User: The target is the CRISPR-associated protein Cas2 from Kushneria.

Target sequence: MPLNAYIVTCTVEPETRRFERIERELDRCVSWTALSSTTWLVATEQSAEQLMRQLRLHAENTEAVYVMGMADPMEGYGPQRINRWLNRHVPHGNVVPLRAVRGRDASLSTH

Starting binder sequence: SLRARHRRQLRQINDNHEMAVANVEFYRDQQLKKYAGASGAKLAEIHAYYERKLREARAKHARKLAEFAEEVRRS

A model of the two together, with the target as the first chain:
């Protein structure tokens, strides 16, 4: 079964019980990693709609939840943790590790 | 082959654990940065919370390994 890769973001305040419930829903996915405190990269067999509905159950009326697909082309610049995750779950990504900021050729778009 | 499939499954289980630990560390570091200069009591609270999260990640990983070992025995 192919996995879907998503960027997930919300406006739920970190360290709240609602946020902890969102984290538990992410833990039910195949894999996830934090891009920021309220933005995640997620791999799951669920559709974007299914995942959004599950996460939305824990958000209040004024809080937003978005699940956005990842597709080619992708360009990125970030830490090895994020680049490794992208390489595992989103083939053909083009990401640059933070350590290689001085260099211009740290692409991960091919193997 | 069955052996190759099991190797891939084990690798995925371990990769997921590595990522789970990295996620906990990311959130911990975000909190330590946010509360730079806070009291020793606040810093201890942050460390205790994320140490608990690490224990939870280790427990999940152990459960996944046990489930995998059972699958291998039955195959």
């Amino acid at each position: 079964m192919p996995l879907n890769a998503y960027i997930v973001t919300c406006t739920v305040e970190p360290e709240t019980r609602r946020f902890e419930r969102i984290e538990r829903e992410l833990d039910r996915c195949v894999s996830w990693t934090a891009l920021s405190s309220t933005t995640w990269l997620v791999a799951t067999e669920q559709s974007a709609e299914q995942l959004m509905r599950q996460l939305r159950l824990h958000a209040e009326n004024t809080e937003a939840v978005y699940v956005m697909g990842m597709a080619d082309p992708m360009e990125g610049y970030g830490p090895q943790r994020i680049n490794r995750w992208l390489n595992r779950h989103v083939p053909h990504g083009n990401v640059v590790p933070l350590r290689a900021v001085r260099g211009r050729d740290a692409s991960l778009s091919t193997h | 082959s069955l052996r190759a499939r099991h190797r891939r499954q084990l690798r995925q289980i371990n990769d997921n654990h590595e990522m789970a630990v990295a996620n906990v560390e990311f959130y911990r570091d975000q909190q330590l940065k946010k509360y730079a200069g806070a009291s020793g009591a606040k810093l201890a609270e942050i460390h205790a919370y994320y140490e608990r999260k690490l224990r939870e990640a280790r427990a999940k990983h152990a459960r996944k390994l046990a489930e995998f070992a059972e699958e291998v025995r039955r195959s």

Advisor: All structures and binding outcomes here are computed predictions, with no experimental test behind them.

User: The first mutant combines M19D and Q31R. The binder's M19 rests against target T33 and W85, while its Q31 touches and hydrogen-bonds to target E15. What happens?

Advisor: It scores above the starting design and becomes the running best. D19 hydrogen-bonds to target S31 and forms a salt bridge with R88, and R31 forms one with target E15. Pairing opposite charges probably helps, though neither substitution can be credited separately.

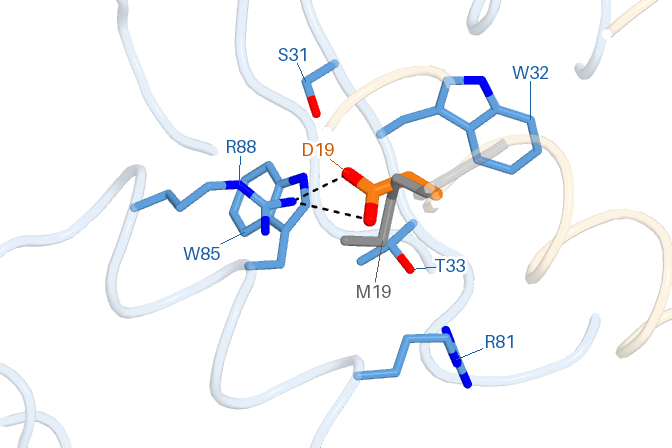
M19D beside target S31, T33, W85 and R88, with the old side chain gray, the new one orange and target residues blue. In every panel, a dashed line is a polar contact in that particular model; the text goes by what most predictions agree on, which may be fewer bonds.

User: What about R31K with Y35A? Both old residues touch target E15, R31 with a salt bridge and Y35 with a hydrogen bond.

Advisor: This mutant scores below the running best. K31 keeps the salt bridge, but A35 makes no lasting contact, and binder Y27 loses its hold on target F19 and S37. Thinner packing around E15 may loosen the neighboring interface.

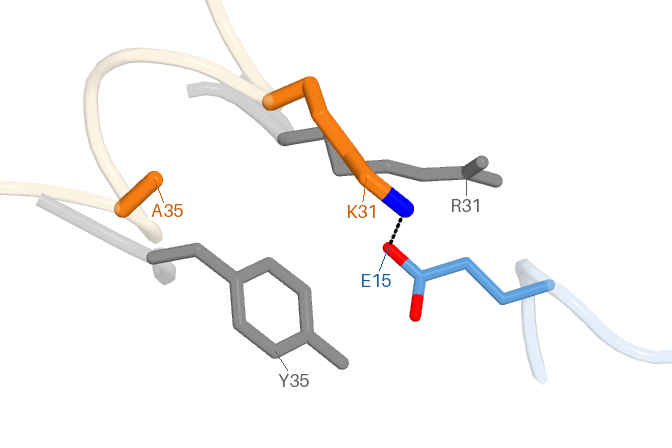
R31K and Y35A with target E15.

User: Next come N23D, F26L and R31Q. Binder N23 hydrogen-bonds to target T33 and the backbone of W32 and A34, F26 lies against target A34, S36 and S37, and R31 pairs with target E15.

Advisor: Together they score far below the running best, and the binder cannot be placed reliably. Aspartate lacks asparagine's hydrogen-bond donor, leucine is smaller than phenylalanine, and glutamine is uncharged, so any of the three could contribute.

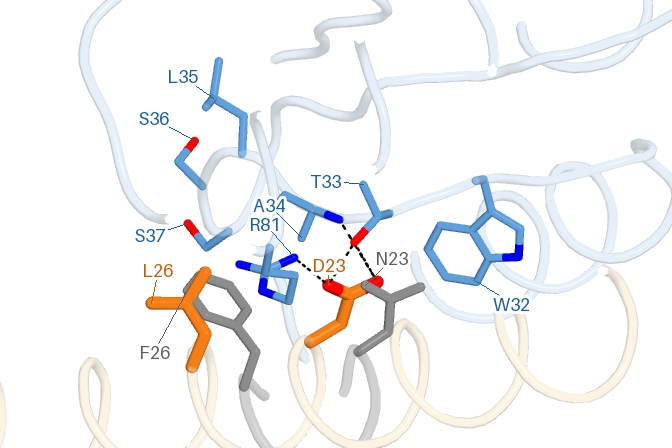
N23D and F26L near target W32, T33, A34, S36 and S37.

User: How does Y27S fare? The tyrosine nestles against target F19, W32, A34 and S37, hydrogen-bonding to W40 and the S37 backbone.

Advisor: Its score falls below the running best. S27 only grazes target E23. Serine keeps a hydroxyl but seems too short to fill this aromatic patch or reach the same polar partners.

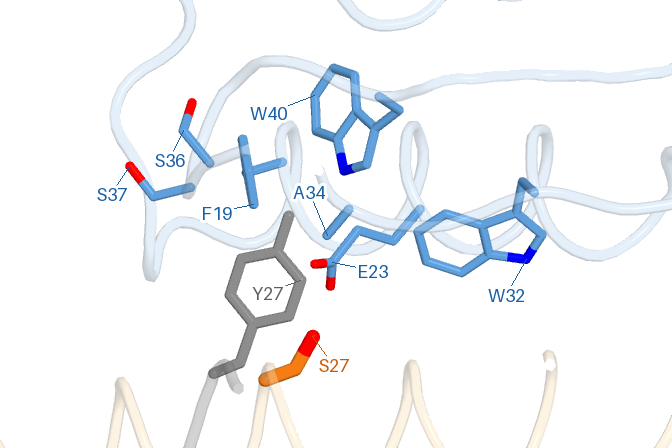
Y27S among target F19, E23, W32, S37 and W40.

User: And A22F, where the alanine touches target R81?

Advisor: The mutant scores above the running best and replaces it. F22 also lies against R81, and binder D19 gains contact with target T33, although binder N23 and Y27 shed some contacts. An aromatic ring may offer the arginine a broader surface than a methyl group does.

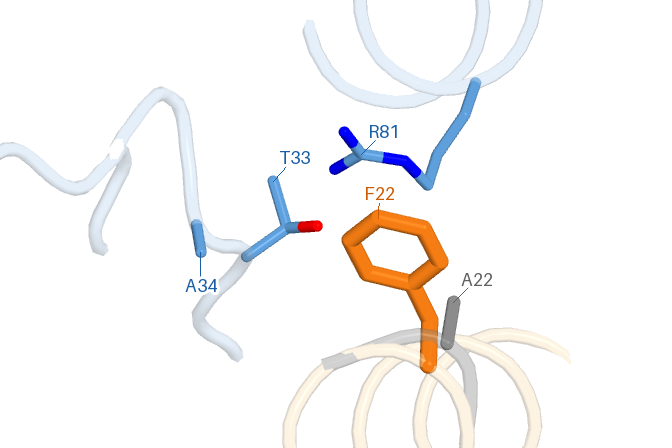
A22F beside target T33, A34 and R81.

User: Consider F22E, R31N and K34H together. F22 leans on target R81, while R31 and K34 both touch target E15, K34 through a salt bridge.

Advisor: The score drops far below the running best. E22 still touches R81 and adds a salt bridge to target R84, but N31 and H34 hardly reach E15. Losing two long, positive side chains there is a plausible cause, though the lost ring may matter too.

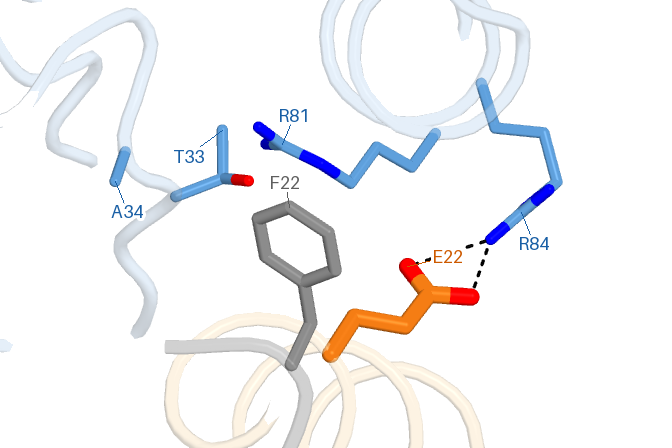
F22E with target R81 and R84.

User: What does Y49L do? This tyrosine, on the binder's second helix, hydrogen-bonds to target E20.

Advisor: Leucine scores above the running best and is carried forward. L49 has no persistent target contact, while binder Y35 regains a hydrogen bond to target E15. The bond to E20 appears dispensable, but the contacts do not clearly explain the gain.

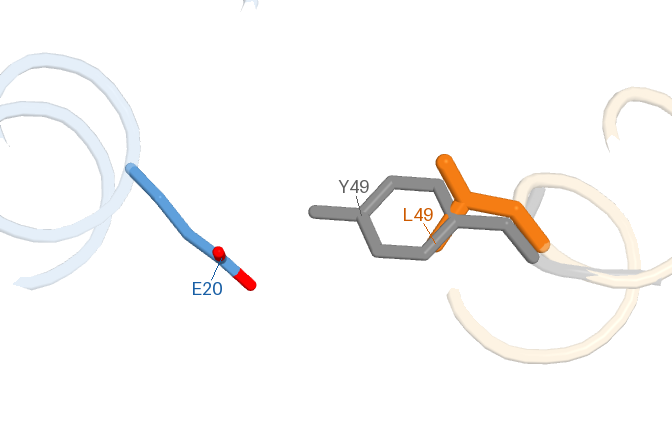
Y49L near target E20.

User: Now take N23E. The asparagine sits against target W32 and T33 and hydrogen-bonds to the backbone of W32 and A34.

Advisor: That scores far below the running best, with no dependable binding arrangement. Asparagine can both donate and accept hydrogen bonds along a strand's edge. Glutamate is longer and, when charged, only accepts, so it probably cannot reproduce the pairing.

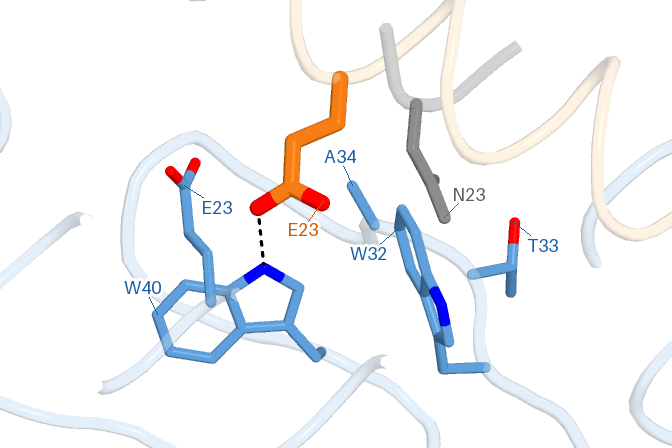
N23E near target W32, T33 and A34.

User: How about K34R with A57V? K34 packs against target E15 and forms a salt bridge with it, while A57 has no regular target contact.

Advisor: The pair scores about level with the running best, so neither is kept. R34 preserves the salt bridge and V57 stays off the target, consistent with one positive side chain standing in for another.

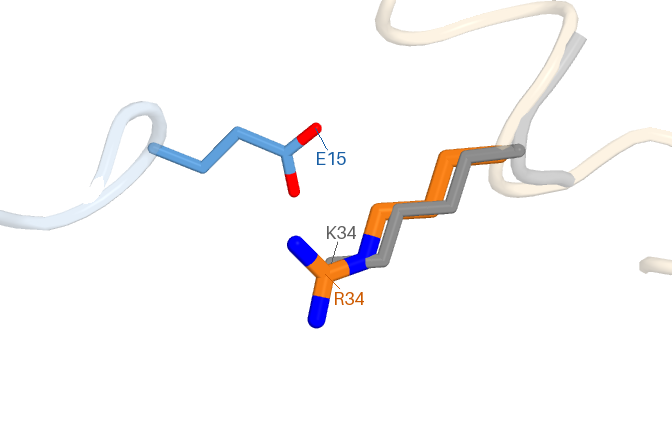
K34R beside target E15.

User: Suppose V24A joins K34R and A57V. Of the old residues, only K34 consistently touches the target, at E15.

Advisor: This trio scores above the running best, and all three are kept. R34 now bridges to target E13 while resting on E15, and binder K53 gains a salt bridge to target D27. V24A is the only difference from the previous mutant, yet A24 makes no steady target contact. Its effect is presumably indirect, perhaps through how the helices settle.

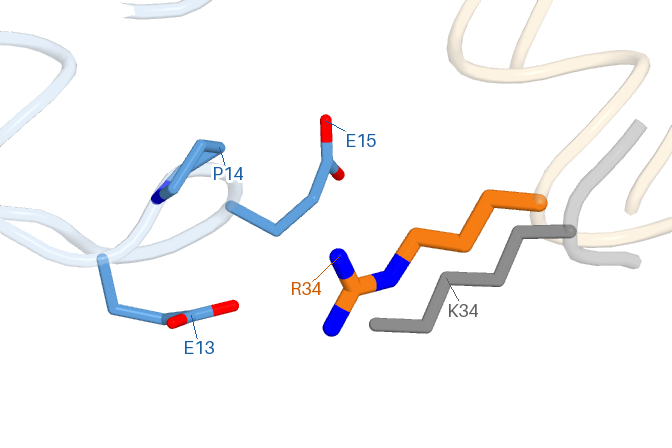
K34R with target E13, P14 and E15.

User: What of D19Q? The aspartate hydrogen-bonds to target S31, touches T33 and forms a salt bridge with R88.

Advisor: Glutamine scores below the running best. Q19 hydrogen-bonds to target T33 and touches W85, but its links to S31 and R88 are gone, as is binder N16's bond to S31. A short, negative side chain seems to suit this spot better.

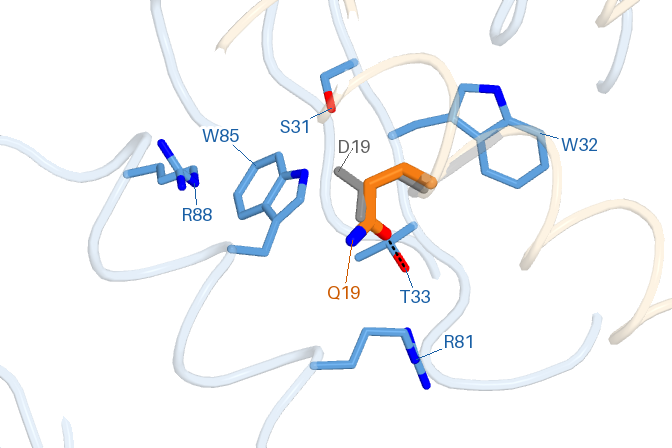
D19Q among target S31, T33, W85 and R88.

User: Another mutant pairs F22Y with Y27N. F22 touches target R81, and Y27 contacts target F19, W32, S37 and W40.

Advisor: It lands far below the running best. Y22 stays against R81, whereas N27 trades all the tyrosine's contacts for a hydrogen bond to target E23. Given the Y27S result, the missing ring is the likelier cause, though F22Y is not tested alone.

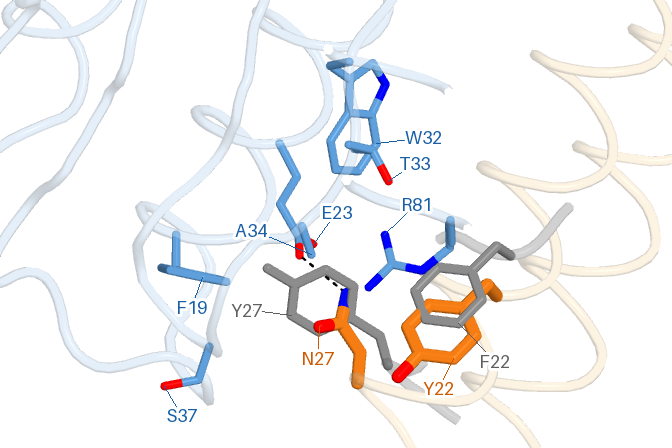
Y27N and F22Y with target F19, E23, W32, S37 and R81.

User: And F26W? The phenylalanine covers target A34, S36 and S37.

Advisor: Tryptophan scores far below the running best. W26 touches the same residues, but binder N16 loses its bond to target S31 and binder D19 leaves target T33. The bulkier ring may nudge the helix out of position, although these small changes hardly explain so large a drop.

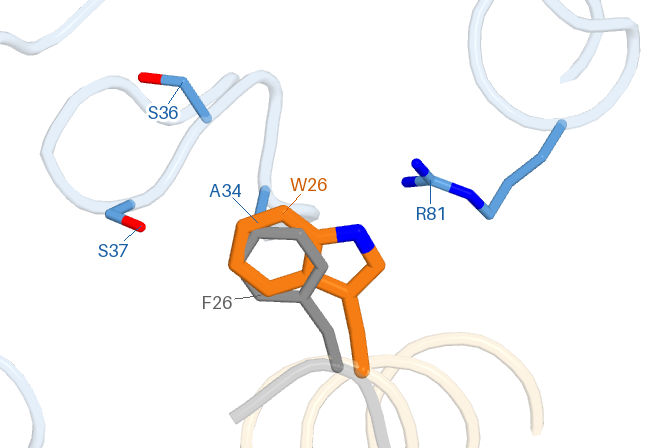
F26W against target A34, S36 and S37.

User: What happens with D19N and Y35K? D19 engages target S31, T33 and R88, and Y35 rests on target E15.

Advisor: The result is far below the running best. N19 keeps only the T33 contact, and K35 scarcely meets E15. Binder R31 leaves E15 for target E23, and binder R34 loses its bridge to target E13. Both charged patches are disturbed, so either substitution could be responsible.

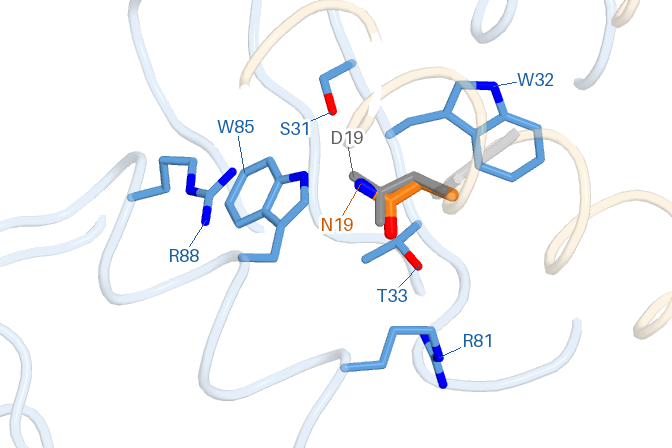
D19N near target S31, T33 and R88.

User: Then there is N23H, replacing the asparagine that touches target W32 and hydrogen-bonds to the backbone of W32 and A34.

Advisor: Histidine scores far below the running best and yields no trustworthy placement of the binder. It can donate and accept hydrogen bonds, but its ring probably cannot match the small amide's geometry. Every mutant that replaces N23 has shared this outcome.

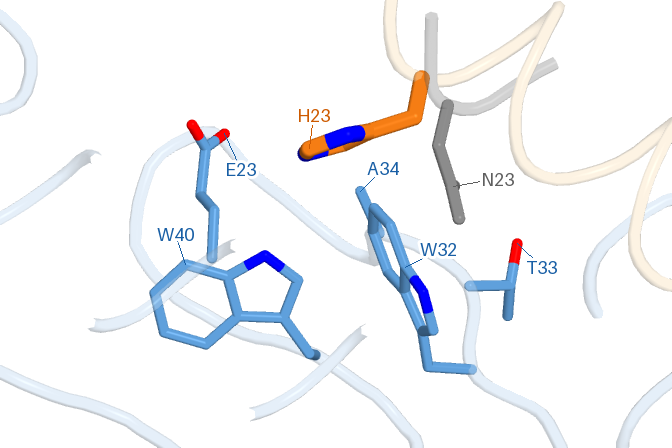
N23H near target W32, T33 and A34.

User: How does Q12W do alongside D19Q? Q12 has no stable target contact, and D19 engages target S31, T33 and R88.

Advisor: The combination scores below the running best, as D19Q does alone. W12 lies against target R88, and Q19 hydrogen-bonds to T33 while touching R81 and W85. The added packing apparently does not make up for the aspartate's polar contacts.

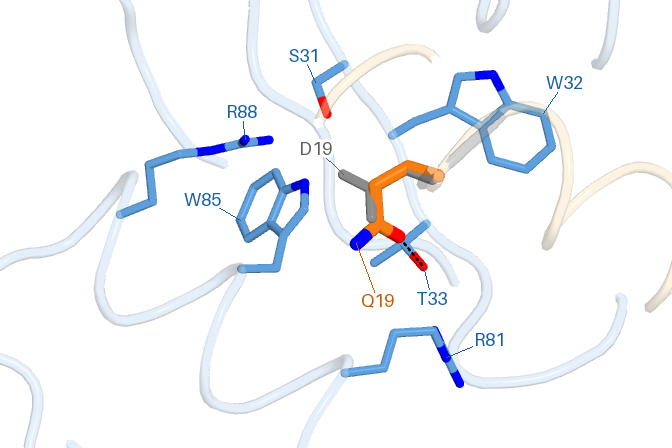
D19Q with target S31, T33, R81, W85 and R88.

User: What about K60F? This second-helix lysine hydrogen-bonds to the backbone of target D27.

Advisor: Below the running best is where it scores. F60 finds no lasting partner on the target. Phenylalanine's side chain cannot donate that hydrogen bond, which likely accounts for the decline.

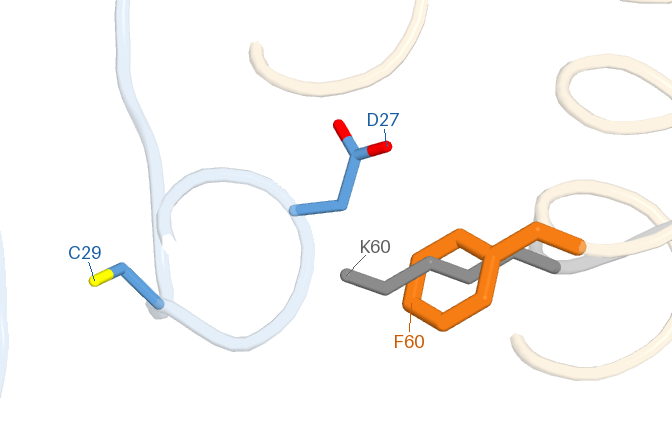
K60F near target D27 and C29.

User: Take Q12E, F22A and E51R. F22 lies on target R81, while Q12 and E51 have no steady target partners.

Advisor: This mutant scores roughly even with the running best, which stays in place. E12 and R51 remain off the target, A22 only brushes R81, and binder N16, D19 and N23 each lose a contact. The contacts do not explain the unchanged score. The other substitutions may compensate, or the ring may matter less in this background.

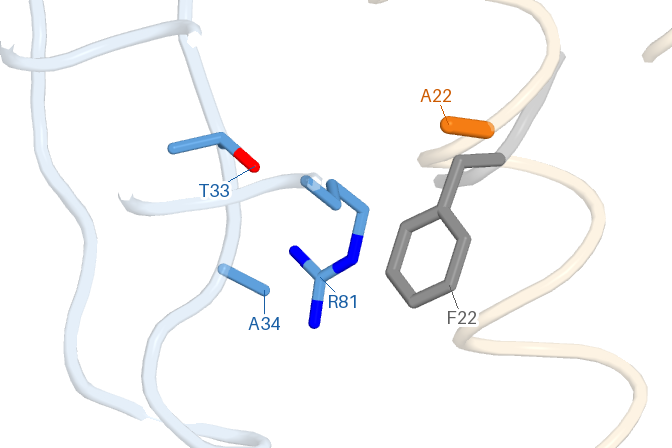
F22A beside target T33, A34 and R81.

User: Which design comes out best overall, and what does this target want?

Advisor: The best carries M19D, A22F, V24A, Q31R, K34R, Y49L and A57V. It scores far above the start, with a confidently predicted interface.

Final binder sequence: SLRARHRRQLRQINDNHEDAVFNAEFYRDQRLKRYAGASGAKLAEIHALYERKLREVRAKHARKLAEFAEEVRRS

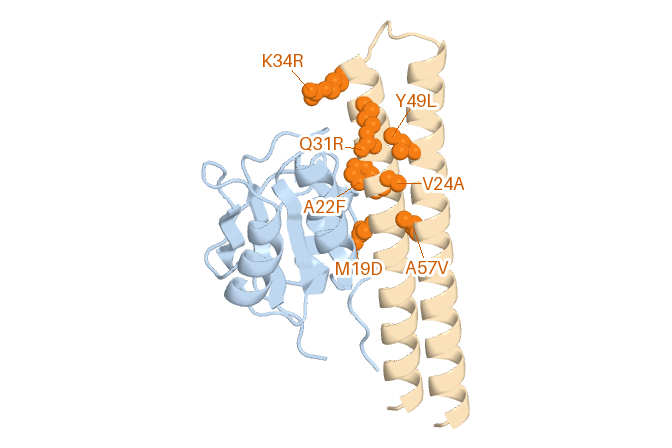
The whole final complex, with the target pale blue, the binder pale orange and side chains that differ from the start as orange spheres.

The predictions favor a first helix centered on N23, whose amide pairs with the backbone of target W32 and A34. Beside it, they favor phenylalanine at binder position 26, over target A34, S36 and S37, and tyrosine at 27, reaching target F19, W32 and W40. Phenylalanine at 22 helps against target R81 but appears less essential.

Complementary charges flank this center. Binder D15 and D19 meet target R88, while binder R31 and R34, with Y35 alongside, meet target E15 and E13. On the second helix, the modeled interface uses K60 against the backbone of target D27, K53 against target E23 and D27, and E56 against target R24. Leucine is preferred to tyrosine at binder position 49.

The predictions argue against replacing N23, enlarging F26 to tryptophan, shrinking Y27, neutralizing D19 or putting phenylalanine at 60. Shortening the side chains around target E15 also looks unfavorable, though that evidence comes only from combined substitutions.